# Nanobody substitutions at a helical site on a Shewanella HPt domain

Target, an HPt domain-containing protein from Shewanella: MKNSPQILNPKIMRDLIGNDPTLIAQFKQDFVNQARSSLRELATHYNNREFKGLKQGAHFLKTSAKAIGAEEVTDKLQQLEFAAIEQDMAQCKQLIIQLKNALQSLIEVINS

Starting binder, a nanobody (VHH): DVQLVESGGGLVQPGGSLRLSCVASGFKLREYGTGWVRQAPGKGLEWVSDIFLLGDIMYADSVKGRFAISRDNAKNTLYLQMNRLKPEDTAVYYCARHSNFFGKLRRLDNIIAGQGTQVTVSS

Structure prediction before any mutation:
């Protein structure tokens, strides 16, 4: 039985970098900055019909999302990677929108 | 202090192999994206490879299939196995880390690098 993906699973960061609150805060902020940049790049790749760029960009951001414990974001990025491999333009568009929403939810949790 | 110390360079014939090593101090390799960049004589920096926090790897097209990046987190050491070397691979090779946790070296910005090790591929 699988649990629903969490917005943020804090155990992952603790296992990687420990419990220093300053280091954790920097880790979170660095992720948010990278995620915003990656989302813009994914949108550009989608608009240019660059499926290799979509696949590679989704995979890259997914590795970062896993490291912070952003399970909902990771799930959307996995699906986007598959949709890019299949060159499914409509599904890629929907998943980029869902990814943006999942990132907004994550940022609210990080800032709370 | 963050320090990266490269070694293992040298003179090698075309088709030969070298293994570069990089000992990191002042940070843990598992916490950052790290990798290799190089600078050929009279040219700018060229990205070679990244290895990311969870072990995912990327290579420049010019070295894919010939070079293999790896790391030993226990020794805090990064490696670059270079096979089937070509004269075009001649460069100073730098071990590098991004200043941010999730940055990638491919952009060649905000890189923290060592002093480098010379690789010369010549017949």
């Amino acid at each position: 039985m699988k649990n629903s993906p969490q917005i943020l699973n804090p155990k992952i960061m603790r296992d990687l970098i420990g419990n220093d609150p300053t280091l954790i805060a920097q880790f979170k902020q660095d992720f948010v900055n990278q995620a915003r940049s990656s989302l813009r790049e994914l949108a550009t790749h989608y608009n240019n019909r660059e499926f290799k760029g979509l696949k590679q960009g989704a995979h890259f951001l997914k590795t970062s999302a896993k490291a912070i414990g952003a399970e909902e974001v990771t799930d959307k990025l996995q699906q986007l990677e598959f949709a890019a491999i299949e060159q499914d333009m409509a599904q890629c568009k929907q998943l980029i929108i869902q990814l943006k929403n999942a990132l907004q939810s994550l940022i609210e949790v990080i800032n709370s | 202090d963050v320090q990266l110390v490269e070694s293992g360079g040298g003179l090698v014939q075309p088709g030969g192999s070298l293994r570069l090593s990089c000992v990191a101090s002042g940070f843990k390799l598992r916490e950052y994206g790290t990798g290799w960049v190089r600078q050929a004589p009279g040219k700018g920096l060229e990205w070679v490879s990244d290895i990311f926090l969870l072990g995912d790897i990327m290579y420049a097209d010019s070295v894919k299939g010939r070079f293999a990046i790896s790391r030993d987190n226990a020794k805090n050491t990064l490696y670059l196995q270079m096979n089937r070397l070509k004269p075009e691979d001649t460069a100073v090779y730098y071990c590098a880390r991004h200043s941010n946790f999730f940055g990638k070296l491919r952009r060649l910005d905000n890189i923290i690098a060592g002093q480098g090790t010379q690789v010369t591929v010549s017949s």

The site lay across the target's helices, where nonpolar residues such as Leu16, Ile17, Phe27, Phe31, Phe60 and Ala67 sat among charged ones such as Asp30, Glu41 and Lys66. Numbering runs sequentially along each chain and follows no antibody scheme. All structures and binding effects came from computation, not measurement.

## The rim near target Ile17

The first mutant, E31I/N100G, was built from the starting binder, whose Glu31 rested on target Ile17 and whose Asn100 only grazed target Asp30. It was predicted to be the stronger binder and became the baseline. Ile31 stayed on target Ile17, plausibly a better match for that nonpolar neighbor, while Gly100 had no lasting contact. Binder Arg30 gained a hydrogen bond to the backbone of target Leu16, although other contacts were lost, including binder Lys104's salt bridge to target Glu41. Neither substitution could be credited alone.

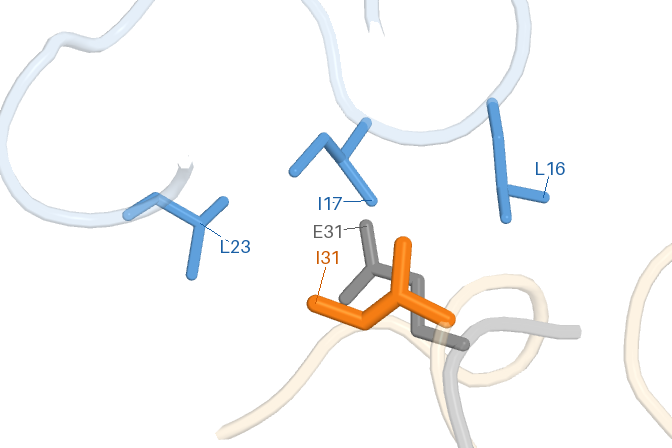
E31I beside target Leu16, Ile17 and Leu23, with the old side chain gray, the new one orange and target residues blue. Only one of the repeated predictions is pictured each time, with dashes for its possible hydrogen bonds; the text counts only contacts that most of the models share.

R30M/R107M replaced two binder arginines: Arg30, bonded to the backbone of target Leu16, and Arg107, which brushed target Glu41 and Phe60. The modelled interaction suffered, and the baseline was kept. Neither methionine held a steady contact. Losing the hydrogen bond, or the positive charge near target Glu41, may have been responsible.

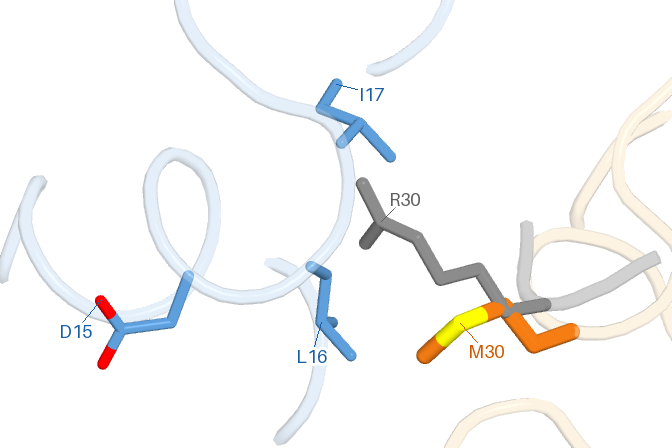
R30M near target Asp15, Leu16 and Ile17.

## The patch around target Phe27 and Ala67

L54F/F101L changed binder Leu54, which lay against target Lys66 and Ala67, and binder Phe101, which covered target Leu23, Gln26, Phe27 and Asp30. With these introduced, predicted affinity fell sharply. No reliable bound structure emerged, so new contacts could not be read. Crowding at position 54 and loss of a broad ring at 101 were both possible causes.

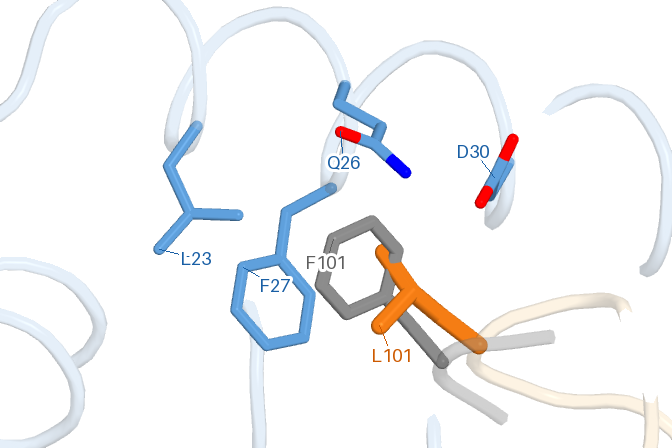
F101L among target Leu23, Gln26, Phe27 and Asp30.

R30L/F52N altered binder Arg30, the partner of the target Leu16 backbone, and binder Phe52, which leaned on target Thr63. In the prediction, this mutant appeared to bind far less tightly than the baseline, and its placement was uncertain. Leucine has no side-chain hydrogen bond donor and asparagine offers little nonpolar surface, so either could have mattered.

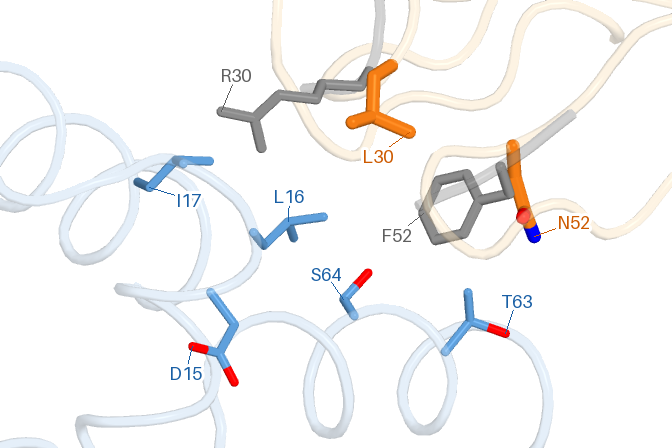
R30L/F52N with target Asp15, Leu16, Ile17, Thr63 and Ser64.

F52A/F102L was built from the same baseline, in which binder Phe52 met target Thr63 and binder Phe102 nestled among target Phe27, Asp30, Phe31 and Ser64. It was computed to be much the weaker binder. No dependable complex was obtained. Removing both rings probably left too little surface to fit against the helices.

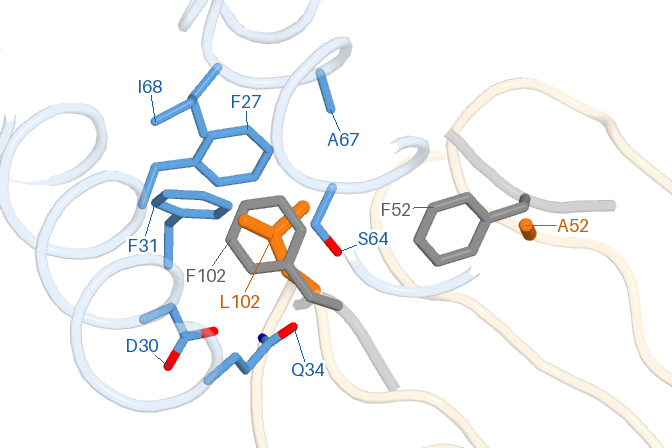
F52A/F102L with target residues including Phe27, Phe31, Ser64 and Ala67.

F101W/K104V exchanged binder Phe101, on target Leu23, Gln26, Phe27 and Asp30, and binder Lys104, which lay along target Phe60 and hydrogen-bonded to target Thr63. The predicted interaction suffered. Trp101 kept the same neighbors, and Val104 retained target Phe60 without the hydrogen bond. Contacts were also gained, including a salt bridge from binder Asp61 to target Lys52, so the contacts did not clearly explain the decline.

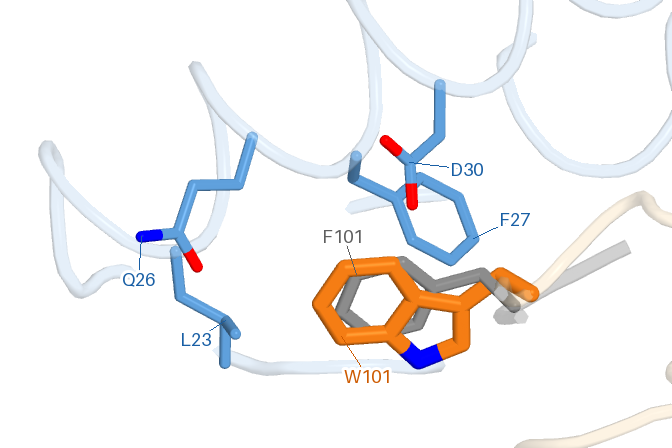
F101W against target Leu23, Gln26, Phe27 and Asp30.

L53I/L54W changed adjacent binder leucines: Leu53 touched target Leu16, Phe27 and Ala67, and Leu54 touched target Lys66 and Ala67. Computed affinity fell below that of the baseline. Ile53 no longer reached target Leu16, Trp54 lay on target Thr63, Ser64 and Ala67, and binder Phe52 switched from target Thr63 to Phe60. The new shapes seemed to fit this patch less well than leucines.

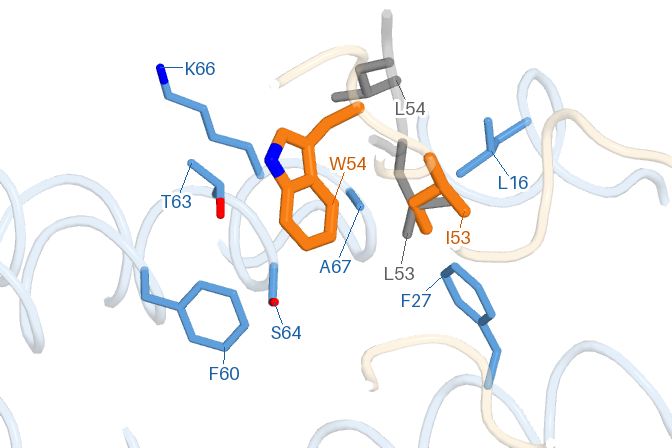
L53I/L54W with target residues including Leu16, Phe27, Thr63 and Ala67.

F101Y/K104V revisited binder Phe101, on the target surface from Leu23 to Asp30, and binder Lys104, on target Phe60 and Thr63. The modelled mutant appeared to bind about as tightly as the baseline, which was retained. Tyr101 hydrogen-bonded to target Gln26 and, through its backbone, to target Asp30. Val104 stayed on target Phe60, and binder Asp56 gained a salt bridge to target Lys66. Since F101W/K104V shared the valine, tyrosine seemed to suit position 101 better than tryptophan, perhaps because it preserved the shape of a phenyl ring.

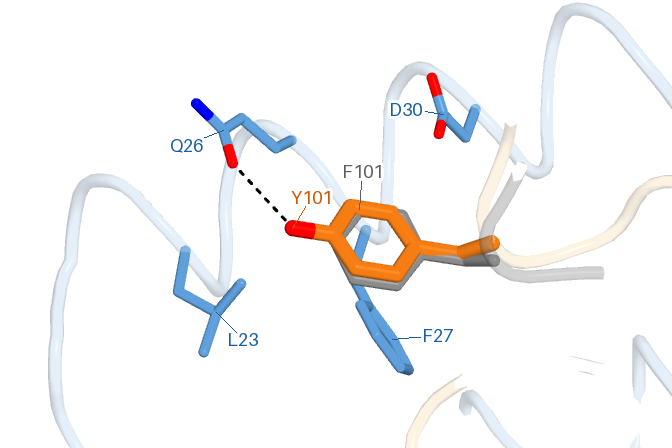
F101Y against target Leu23, Gln26, Phe27 and Asp30.

## The binder's CDR3 loop

K104I/R107W replaced binder Lys104, on target Phe60 and Thr63, and binder Arg107, in light contact with target Glu41 and Phe60. It was predicted to be a far weaker binder than the baseline. Ile104 kept only target Phe60, and Trp107 found no stable partner. Because valine at 104 had been tolerated in one pairing, suspicion fell on the charge lost near target Glu41, though no mutant isolated it.

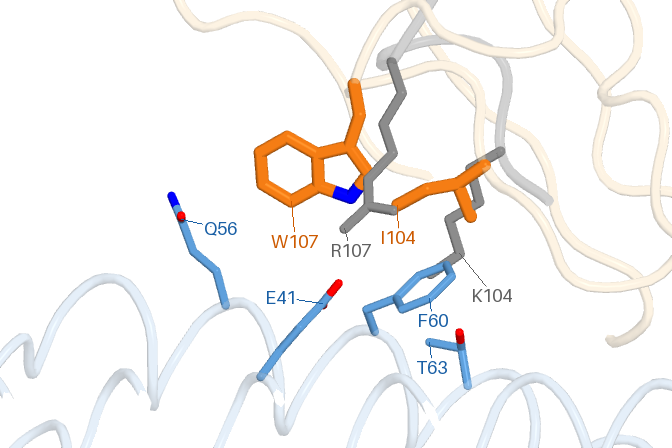
K104I/R107W near target Glu41, Gln56, Phe60 and Thr63.

D56S/F102I altered binder Asp56, which skimmed target Thr63, and binder Phe102, seated among target Phe27, Asp30, Phe31 and Ser64. The computed interaction suffered badly, and the binder could not be placed with confidence. A short, branched isoleucine may have been a poor replacement for a ring beside the target's phenylalanines, although Ser56 could also have contributed.

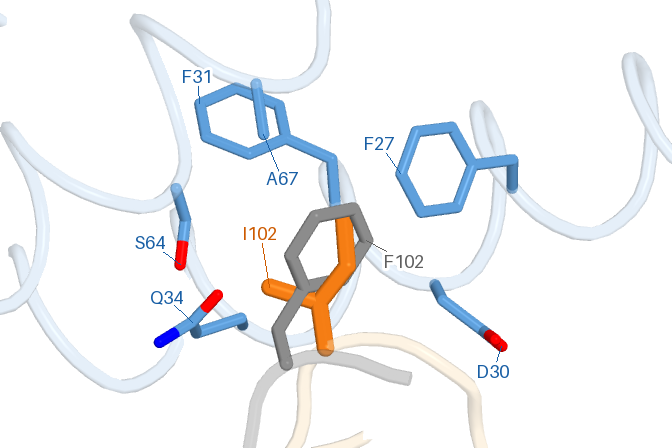
F102I with target residues including Phe27, Asp30, Phe31 and Ser64.

L54F/F101R changed binder Leu54, beside target Lys66 and Ala67, and binder Phe101, over target Leu23, Gln26, Phe27 and Asp30. With this pair introduced, predicted affinity dropped steeply, leaving no trustworthy geometry. Any attraction between arginine and target Asp30 was apparently insufficient. As in L54F/F101L, the phenylalanine at 54 might itself have caused the loss.

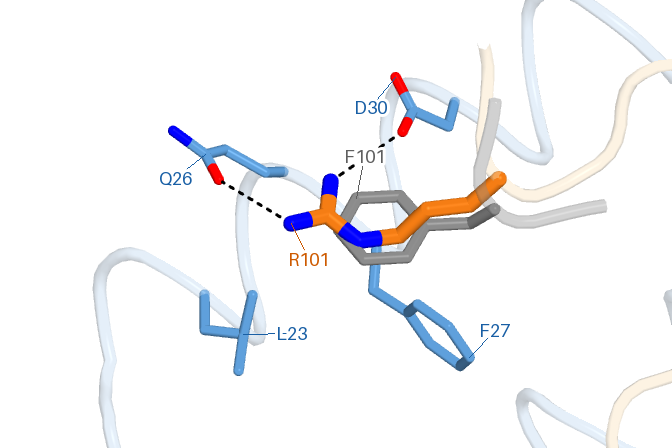
F101R among target Leu23, Gln26, Phe27 and Asp30.

I57T/K104Y replaced binder Ile57, which had no persistent target contact, and binder Lys104, on target Phe60 and Thr63. In the model, this mutant appeared to bind far more tightly, and it became the baseline. Thr57 just reached target His59, and Tyr104 rested on target Phe60. Binder Phe52 gained contact with target Phe60, binder Met58 met target Gln56, and binder Asp56 formed a salt bridge with target Lys66. Better seating of that binder segment was one possible reason, but similar contacts had accompanied F101Y/K104V without a gain.

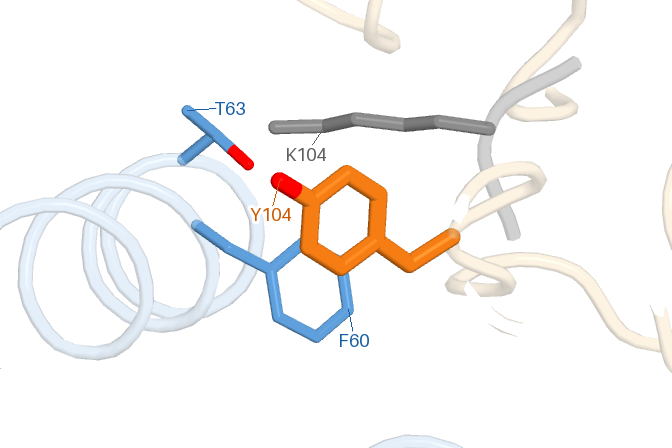
K104Y beside target Phe60 and Thr63.

Y104S/R106K was built from this new baseline, where binder Tyr104 lay on target Phe60 and binder Arg106 grazed target Gln56. It was predicted to be the stronger binder and was carried forward. Ser104 still touched target Phe60, Lys106 hydrogen-bonded to target Gln56, and the backbone of binder Thr57 bonded to target His59. Binder Met58 left target Gln56, and binder Phe102 and Arg107 left target Gln34. The new hydrogen bonds may have outweighed these losses, and a ring at 104 appeared unnecessary.

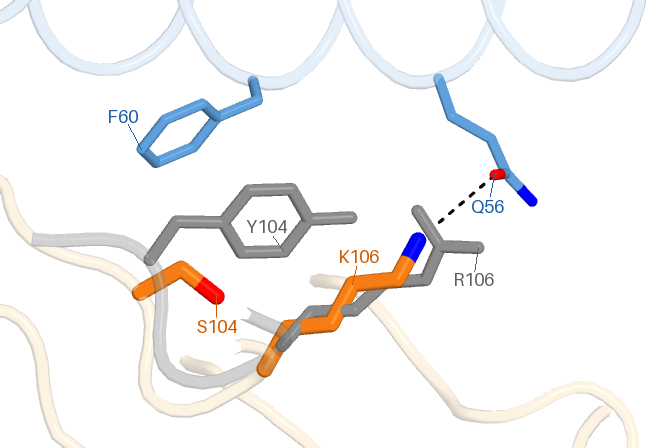
Y104S/R106K beside target Gln56 and Phe60.

## The binder's CDR2 and neighboring loops

F52M/M58H changed binder Phe52, now spanning target Phe60 and Thr63, and binder Met58, on target His59 and Phe60. The predicted interaction suffered greatly, and the baseline stood. Met52 only brushed target Phe60, and His58 scarcely met target His59. The salt bridge to target Lys66 and the backbone bond to target His59 also disappeared, suggesting that nonpolar packing here had supported the nearby polar contacts.

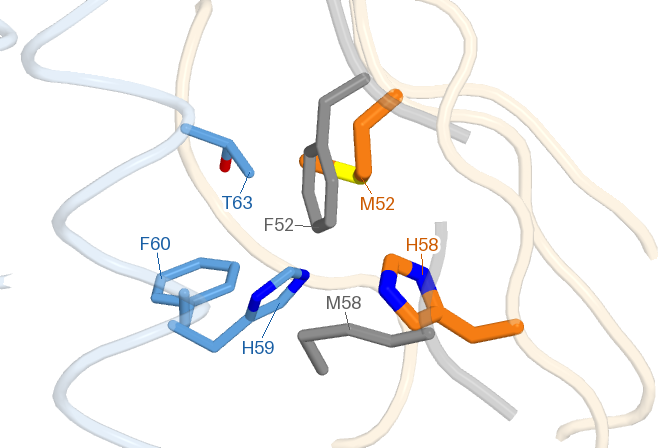
F52M/M58H with target His59, Phe60 and Thr63.

L54Y/F102Y replaced binder Leu54, against target Leu16, Lys66 and Ala67, and binder Phe102, surrounded by target Phe27, Asp30, Phe31, Ser64 and Ile68. With both tyrosines introduced, computed affinity fell far below the baseline, and no credible bound arrangement was found. Position 54 may again have lacked room for a ring, or the hydroxyl at 102 may have been costly to bury.

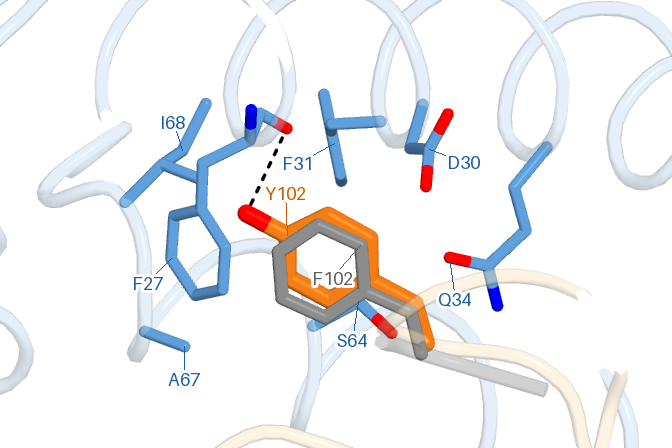
F102Y with target residues including Phe27, Phe31, Ser64 and Ile68.

I31L/T57E altered binder Ile31, on target Ile17, and binder Thr57, whose backbone bonded to target His59. The modelled mutant appeared to bind less tightly and was not kept. Leu31 touched target Leu16 as well as Ile17, and Glu57 preserved the backbone bond, so the contacts did not account for the result.

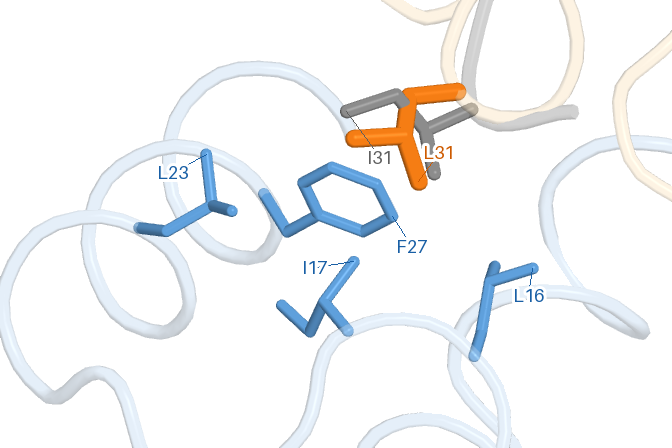
I31L near target Leu16, Ile17, Leu23 and Phe27.

## The whole interface

The best design was the Y104S/R106K mutant, which differed from the start by E31I/I57T/N100G/K104S/R106K. It was predicted to bind far better than the starting nanobody, with a confidently modelled interface.

Final binder sequence: DVQLVESGGGLVQPGGSLRLSCVASGFKLRIYGTGWVRQAPGKGLEWVSDIFLLGDTMYADSVKGRFAISRDNAKNTLYLQMNRLKPEDTAVYYCARHSGFFGSLKRLDNIIAGQGTQVTVSS

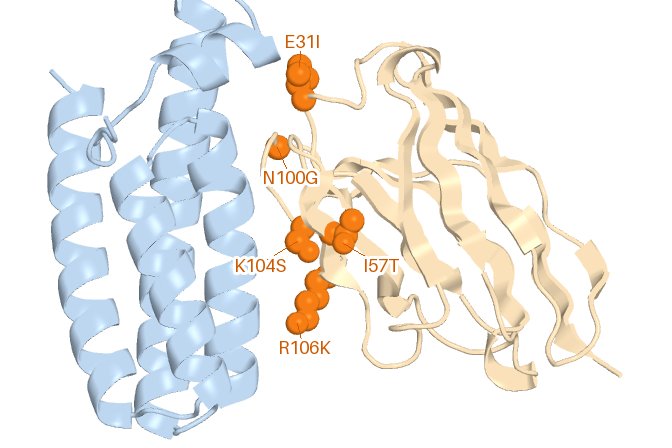
The final complex, with the target pale blue, the binder pale orange and side chains that differ from the start as orange spheres.

The predictions favored a nonpolar core: binder Phe101 and Phe102 around target Phe27, binder Leu53 and Leu54 against target Leu16 and Ala67, and binder Phe52 and Met58 on target Phe60. Tyrosine was tolerated at 101 alongside Val104.

Around this core they favored binder Ile31 on target Ile17, glycine at 100 and threonine at 57, with serine sufficient at 104. Binder Asp56, Asp61 and Arg107 formed salt bridges with target Lys66, Lys52 and Glu41, respectively, and binder Lys106 hydrogen-bonded to target Gln56. Binder Lys64 remained near target Lys55, a possible source of repulsion.

Because substitutions came in pairs, preferences at single positions remained inferences. Within that limit, the predictions favored binders that avoided aromatic rings at 54, any replacement of Phe52 or Phe102, nonaromatic residues or tryptophan at 101, and nonpolar replacements for Arg30 and Arg107.